# Refining a nanobody against a Dyadobacter DUF695 protein

A tyrosine on one of the target's strands offers a binder an aromatic ring to lean on, with aliphatic side chains, an arginine and aspartate-bearing loops around it. The target is a DUF695 domain-containing protein from an unclassified Dyadobacter, and the binder is a 126-residue nanobody. All structures here, and all gains, losses and ties, are computed estimates rather than measurements.

Target sequence: MQSEFYPFQADDTRLYFDFLSVSPEKTIRKAVIFTPLSARKMFNLALVDVRPDGSVCDKTISNNGDFEKIMATVFQCVARFFEYYPWAQVYLQANTPARNRLYRIIISKELSQIKKYYEIYGTNDSVTEPFEVEKEYHHYIIKFKRI

Starting nanobody: QVQLVESGGGPVEAGGSLRLSCAASGRNPYLYNMAWFRQAPGKEREFLSVLAFFGRLLSIADSVKGRFTMSRDPAKITVYLQMNGLKPEDTAVYYCAARSIYSSGDPYSESSYADWGQGTQVTVSS

Predicted structure:
């Protein structure tokens, strides 16, 4: 919210968002995709690179020197998602250890701002707890704070 | 993983129009890229069009460009093939196909698609 973010487009459902990650050497089309998981009002959040053939990759680590700007953009997409789905939970799991470390670092850095509007949890070994700085988690759950 | 059911085929006179539908069961529409293929009698299956999971037409075969369009119902996992200016050579069984957005490969090749409908017959009379 306070961090610089890329301009992005959202579809009418607010389940698909895209933006361009730009560096001097390359432009990468990125998408944020929310997909319903069965039975628990839970949506998976995927951050992917979109290829020209319509396929995606969810294992890429952006090396445009812009990972903070990308994550700020993802948080804006999450905010737009919760405008439409305030009852939902967002499940976030990195597909690589490097992405998981990135998620942990960014969430820790922005935690006080995130907590203003969201509840954020980490899960390890089937134990889900409020997110703690410097603790490693297998996945994260984000909920909008209801009034 | 997704079940596909085509409909809207049938007999039509040359120069006429027809709209095919492909209803998909199950999950979020953002999990699949969707394609139309056709197979004329005695010929191999032919790529027609592919629509990206985000609703953009990625490609359409030159043989039908300007006559056929592919689209999606924004509220459902239903794709359409609008066929105008039909010719006798358009007579074929028309198939809807789906592949996961996480699969890569040649979108023009039928081997790149894991899920298929049973097909709907289109017969264009002269």

Numbering runs sequentially along each chain, without an antibody scheme. Target residues are always identified as such, and all others are the nanobody's. Each mutant is built on and compared with the baseline, the best design so far.

## CDR3 and the charged edge of CDR2

With Y102R and S104T, both in CDR3, the modelled complex seems far more loosely bound. In the baseline, Tyr102 rests on the target's Val56 and Asp58, while Ser104 only grazes its Arg51, Asp53 and Ser55. The mutant has no reliable pose. Arginine might be expected to pair with that Asp58, but losing the ring's flat packing surface may matter more.

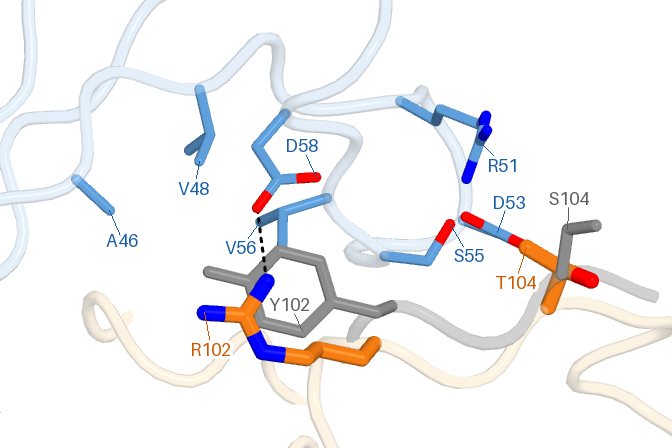
Y102R and S104T near the target's Arg51, Val56 and Asp58, with old side chains gray, new ones orange and target residues blue. The close-ups each come from a single predicted structure, whose polar contacts are dashed; some don't hold up in repeat predictions, and the text doesn't count them.

In our computational screen, R56D with S103K is predicted to strengthen binding. Arg56 in CDR2 sits close to the target's Arg29, placing like charges together, and aspartate turns this into a salt bridge. Position 103 in CDR3 merely brushes the target's Ser55, as serine or lysine. Relief of the repulsion is the likelier explanation, and both mutations enter the baseline.

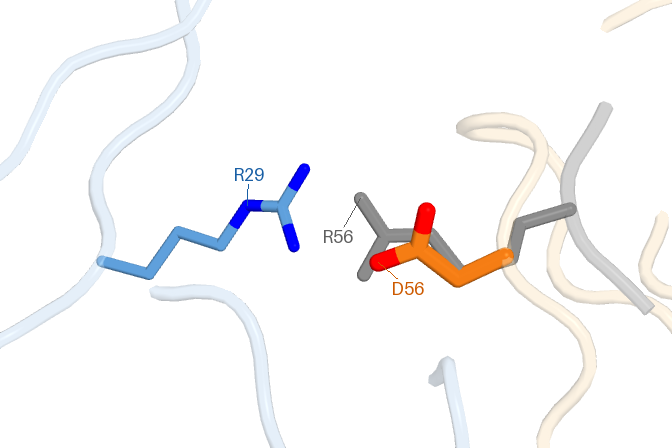
R56D beside the target's Arg29.

## CDR1 and its neighbors

Carrying Y30V and S104V, the predicted complex appears less stable than the baseline. Tyr30 in CDR1 lies against the target's Leu15 and hydrogen-bonds to the backbone of its Phe34, whereas the short valine makes no lasting contact. Val104 cannot keep the hydrogen bond that Ser104 makes in this baseline to the target's Arg51. Framework residues Pro74 and Lys76 also lose contact with the target's Asp12 and Asp11, respectively.

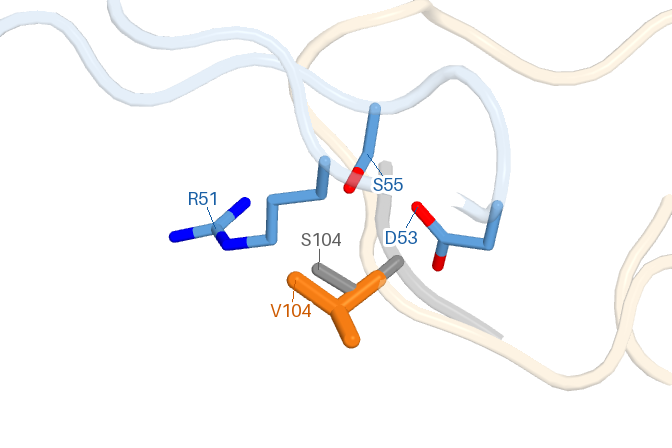
S104V near the target's Arg51, Asp53 and Ser55.

The mutant with Y30K and F54L is probably indistinguishable from the baseline in predicted binding. Lys30 gives up the tyrosine's contacts but forms a salt bridge with the target's Asp11 and touches its Tyr16. In CDR2, Phe54 covers the target's Tyr16, Arg29 and Val50, while leucine reaches only its Arg29 and Asp18. Leu31 replaces Phe53 against the target's Tyr16, and the same framework contacts disappear. Gains and losses seem to cancel, and the baseline stays.

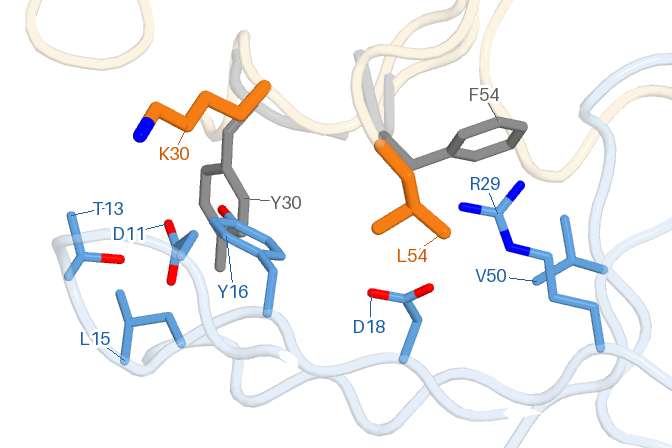
F54L and Y30K among the target's Asp11, Tyr16, Asp18 and Arg29.

For Y30D with N33L, predicted binding is much weaker than the baseline's, and no dependable pose emerges. Asp30 would bring negative charge near the target's Asp11. Leucine, meanwhile, cannot reproduce the hydrogen bond from Asn33 in CDR1 to the backbone of the target's Gly54. Either change could be responsible.

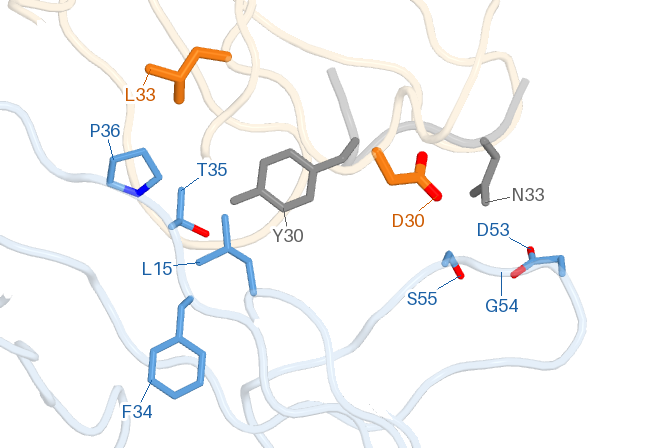
Y30D and N33L near the target's Leu15, Phe34 and Gly54.

With Y30R and F54Y, the modelled complex seems more tightly bound. Arg30 keeps the packing on the target's Leu15 and trades the backbone hydrogen bond for a salt bridge to its Asp11 and a hydrogen bond to its Thr13. Arginine's long stem and charged tip plausibly suit this mixed patch. Tyr54 still covers the target's Tyr16 and Arg29, and hydrogen-bonds to the latter, though contact with its Val50 fades. Leu31 settles on the target's Thr35, while the Asp56 salt bridge and the Pro74 contact go. Both mutations are carried forward.

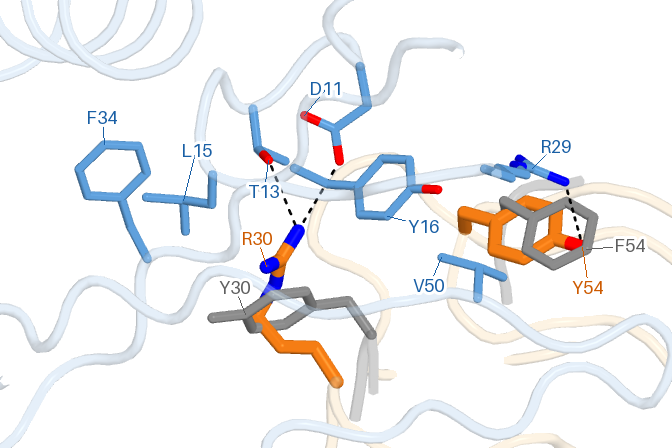
F54Y and Y30R with the target's Asp11, Thr13, Leu15, Tyr16 and Arg29.

## The hydrophobic center and its rim

Our screen predicts that F53L with I101L greatly weakens binding. In the baseline, Phe53 in CDR2 spans the target's Tyr16, Ile33 and Val56. Ile101 in CDR3 also leans on that valine, and their backbones share a hydrogen bond. The mutant cannot be placed with confidence. Both replacements remain hydrophobic, which suggests that shape matters in at least one position.

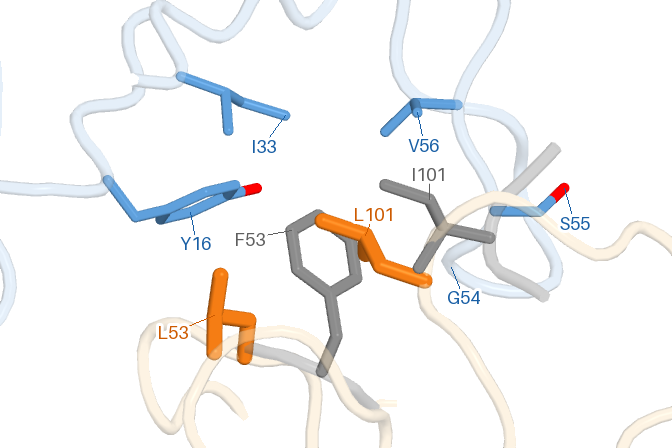
I101L and F53L around the target's Tyr16, Ile33 and Val56.

Carrying Y54D and S104R, the complex is predicted to be far less stable than the baseline, with no trustworthy pose. Aspartate could in principle pair with the target's Arg29, but it removes the ring that covers this residue and the target's Tyr16. Arg104 would also put positive charge near the target's Arg51, where serine makes only glancing contact.

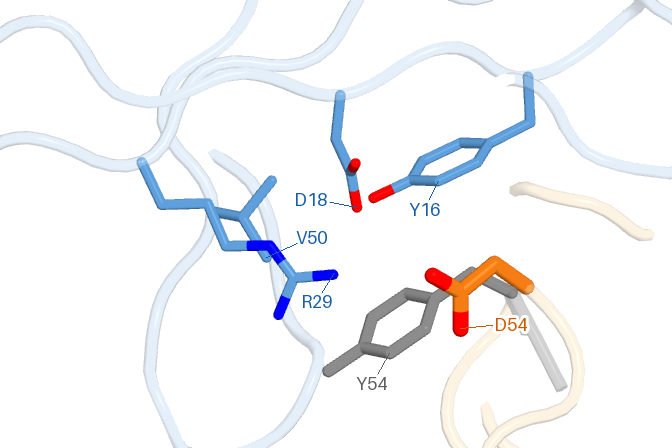
Y54D, laid onto the earlier design's pose, near the target's Tyr16, Asp18 and Arg29.

Y54F with S104Q is predicted to bind about as well as the baseline. Phe54 loses the hydrogen bond to the target's Arg29 but keeps the ring's packing and regains its Val50. Gln104 rests against the target's Arg51, and Leu31 leaves its Thr35. The tyrosine hydroxyl therefore looks dispensable, unless glutamine is compensating. Neither mutation is kept.

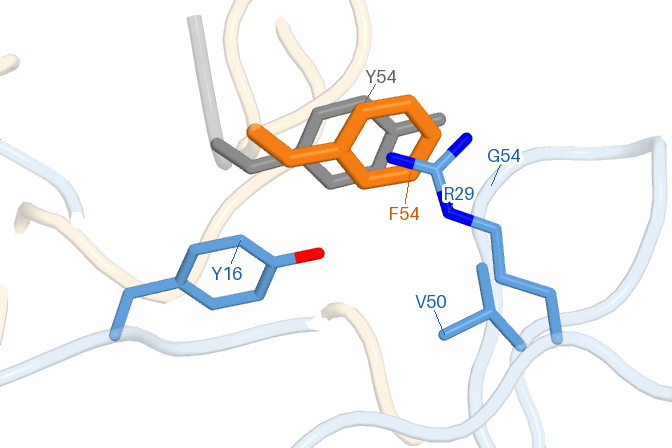
Y54F against the target's Tyr16, Arg29 and Val50.

For F53L with L58M, computed binding is much weaker than the baseline's. Leu53 keeps the target's Tyr16 but no longer reaches its Ile33 or Val56. Leu58 in CDR2 only skims the target's Pro52, Asp53 and Gly54, and methionine finds no stable partner. Asn33 loses its packing on the target's Gly54, and Lys76 loses a salt bridge to its Asp11. The returning Asp56 salt bridge and new packing of Arg30 on the target's Thr13 do not make up the difference. Both F53L mutants fare badly, which points to the missing ring, though neither isolates it.

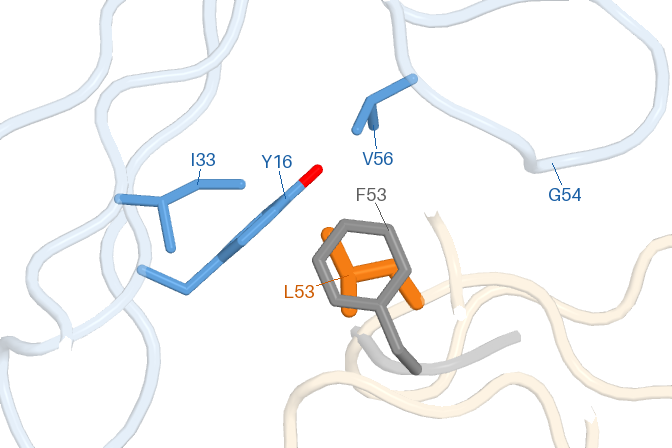
F53L facing the target's Tyr16, Ile33 and Val56.

## The periphery and the backbone contacts

With D56T in CDR2 and S100N in CDR3, the modelled complex seems more tightly bound. Neither position contacts the target consistently, before or after. Elsewhere, Tyr102 gains packing on the target's Asp58, and Leu31 slips off its Thr35. These contacts do not clearly explain the gain, which may reflect loop shape. Both mutations join the baseline.

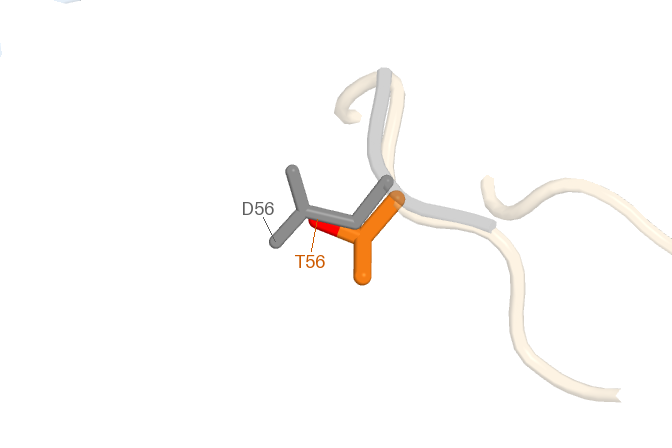
D56T, with no target residue close enough to be drawn.

In the screen, N33Y with G105T is predicted to weaken binding sharply, leaving no credible pose. Asn33 fits against the target's Gly54 and bonds to its backbone, while the backbone of Gly105 in CDR3 hydrogen-bonds to the target's Asp53. A bulky ring may crowd the first contact, and threonine may restrict a conformation needed for the second.

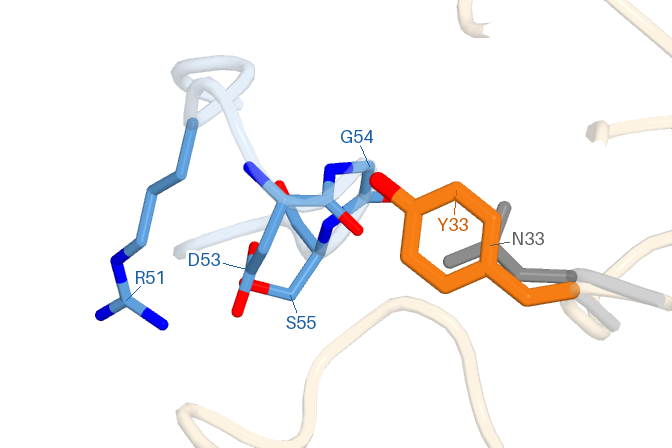
N33Y, laid onto the earlier design's pose, near the target's Asp53, Gly54 and Ser55.

Carrying N28M and I101F, the modelled complex appears far less stable than the baseline, and its pose is uncertain. Methionine replaces the compact CDR1 asparagine that lies on the target's Thr35. Phenylalanine replaces the isoleucine paired with the target's Val56. As with the earlier leucine at 101, losing a beta-branched side chain may disfavor the extended backbone that such pairing needs.

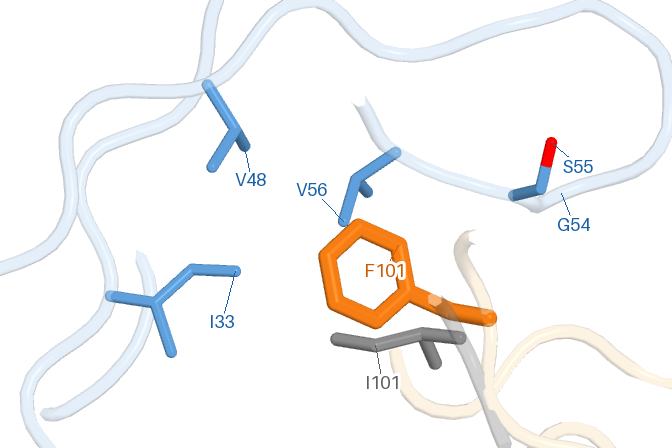
I101F, laid onto the earlier design's pose, near the target's Ile33, Val48 and Val56.

R27T with L31I, both in CDR1, is predicted to be far looser than the baseline. Thr27 loses the arginine's faint contact with the target's Ser38. Leu31 grazes the target's Ile33 and Thr35, whereas isoleucine grazes its Tyr16. Asn28 comes off the target's Thr35, and Pro107 gains contact with its Asp53. Such modest changes hardly account for the large drop, although CDR1 may be shifting.

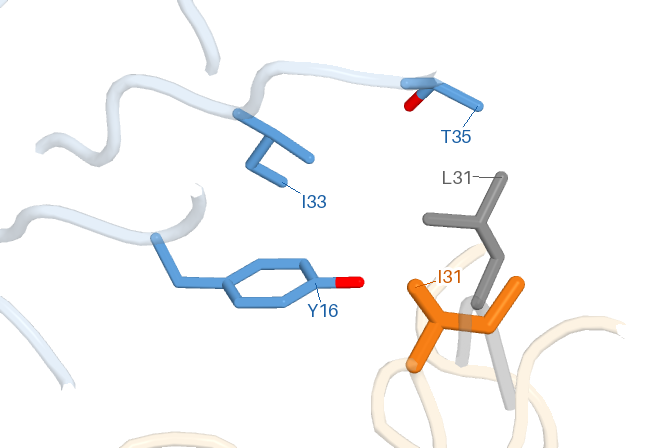
L31I near the target's Tyr16, Ile33 and Thr35.

For N33S with F53E, predicted binding is much weaker than the baseline's, with no convincing pose. Serine may be too short to keep the asparagine's bond to the target's Gly54. Glutamate would put a charge where Phe53 meets the nonpolar surfaces of the target's Tyr16, Ile33 and Val56.

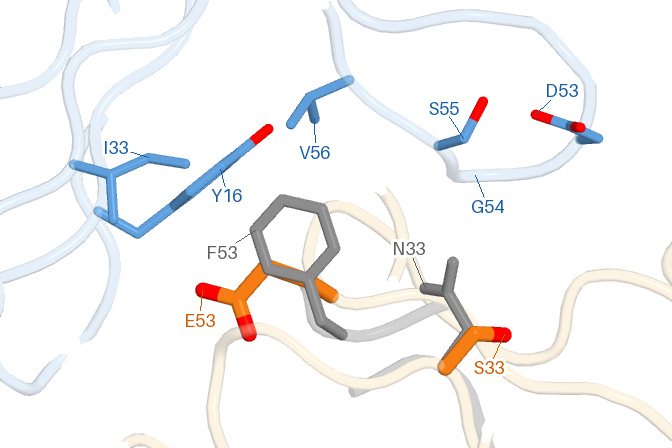
F53E and N33S, laid onto the earlier design's pose, near the target's Tyr16, Ile33, Gly54 and Val56.

## What this target wants

The best design is the baseline established by D56T and S100N. Relative to the start, it carries Y30R, F54Y, R56T, S100N and S103K. It is predicted to bind far better, with a confidently modelled interface.

Final nanobody: QVQLVESGGGPVEAGGSLRLSCAASGRNPRLYNMAWFRQAPGKEREFLSVLAFYGTLLSIADSVKGRFTMSRDPAKITVYLQMNGLKPEDTAVYYCAARNIYKSGDPYSESSYADWGQGTQVTVSS

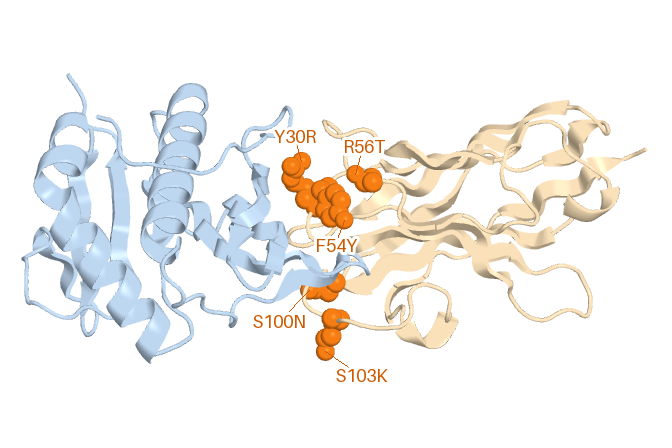
The whole final complex, with the target pale blue, the nanobody pale orange and side chains that differ from the start as orange spheres.

Because mutations come in pairs, preferences at single positions remain inferences. The predictions favor an aromatic center, with Phe53 across the target's Tyr16, Ile33 and Val56, and tyrosine or phenylalanine at 54 over its Tyr16, Arg29 and Val50. They also favor beta-branched Ile101 and aromatic Tyr102 along the target's Val56 and Asp58.

Around this center, the models favor a long, positive side chain at 30, especially arginine, facing the target's Asp11, Thr13 and Leu15. They retain Asn28 on the target's Thr35, Asn33 bonded to its Gly54, and Arg99 and Gly105 bonded to its Asp53.

The predictions argue against positive charge at 56 near the target's Arg29, although a salt bridge there seems unnecessary. They also discourage acidic residues at 30, 53 or 54, shrinking the ring at 53, and replacing Asn33 or Ile101, even with side chains that look similar.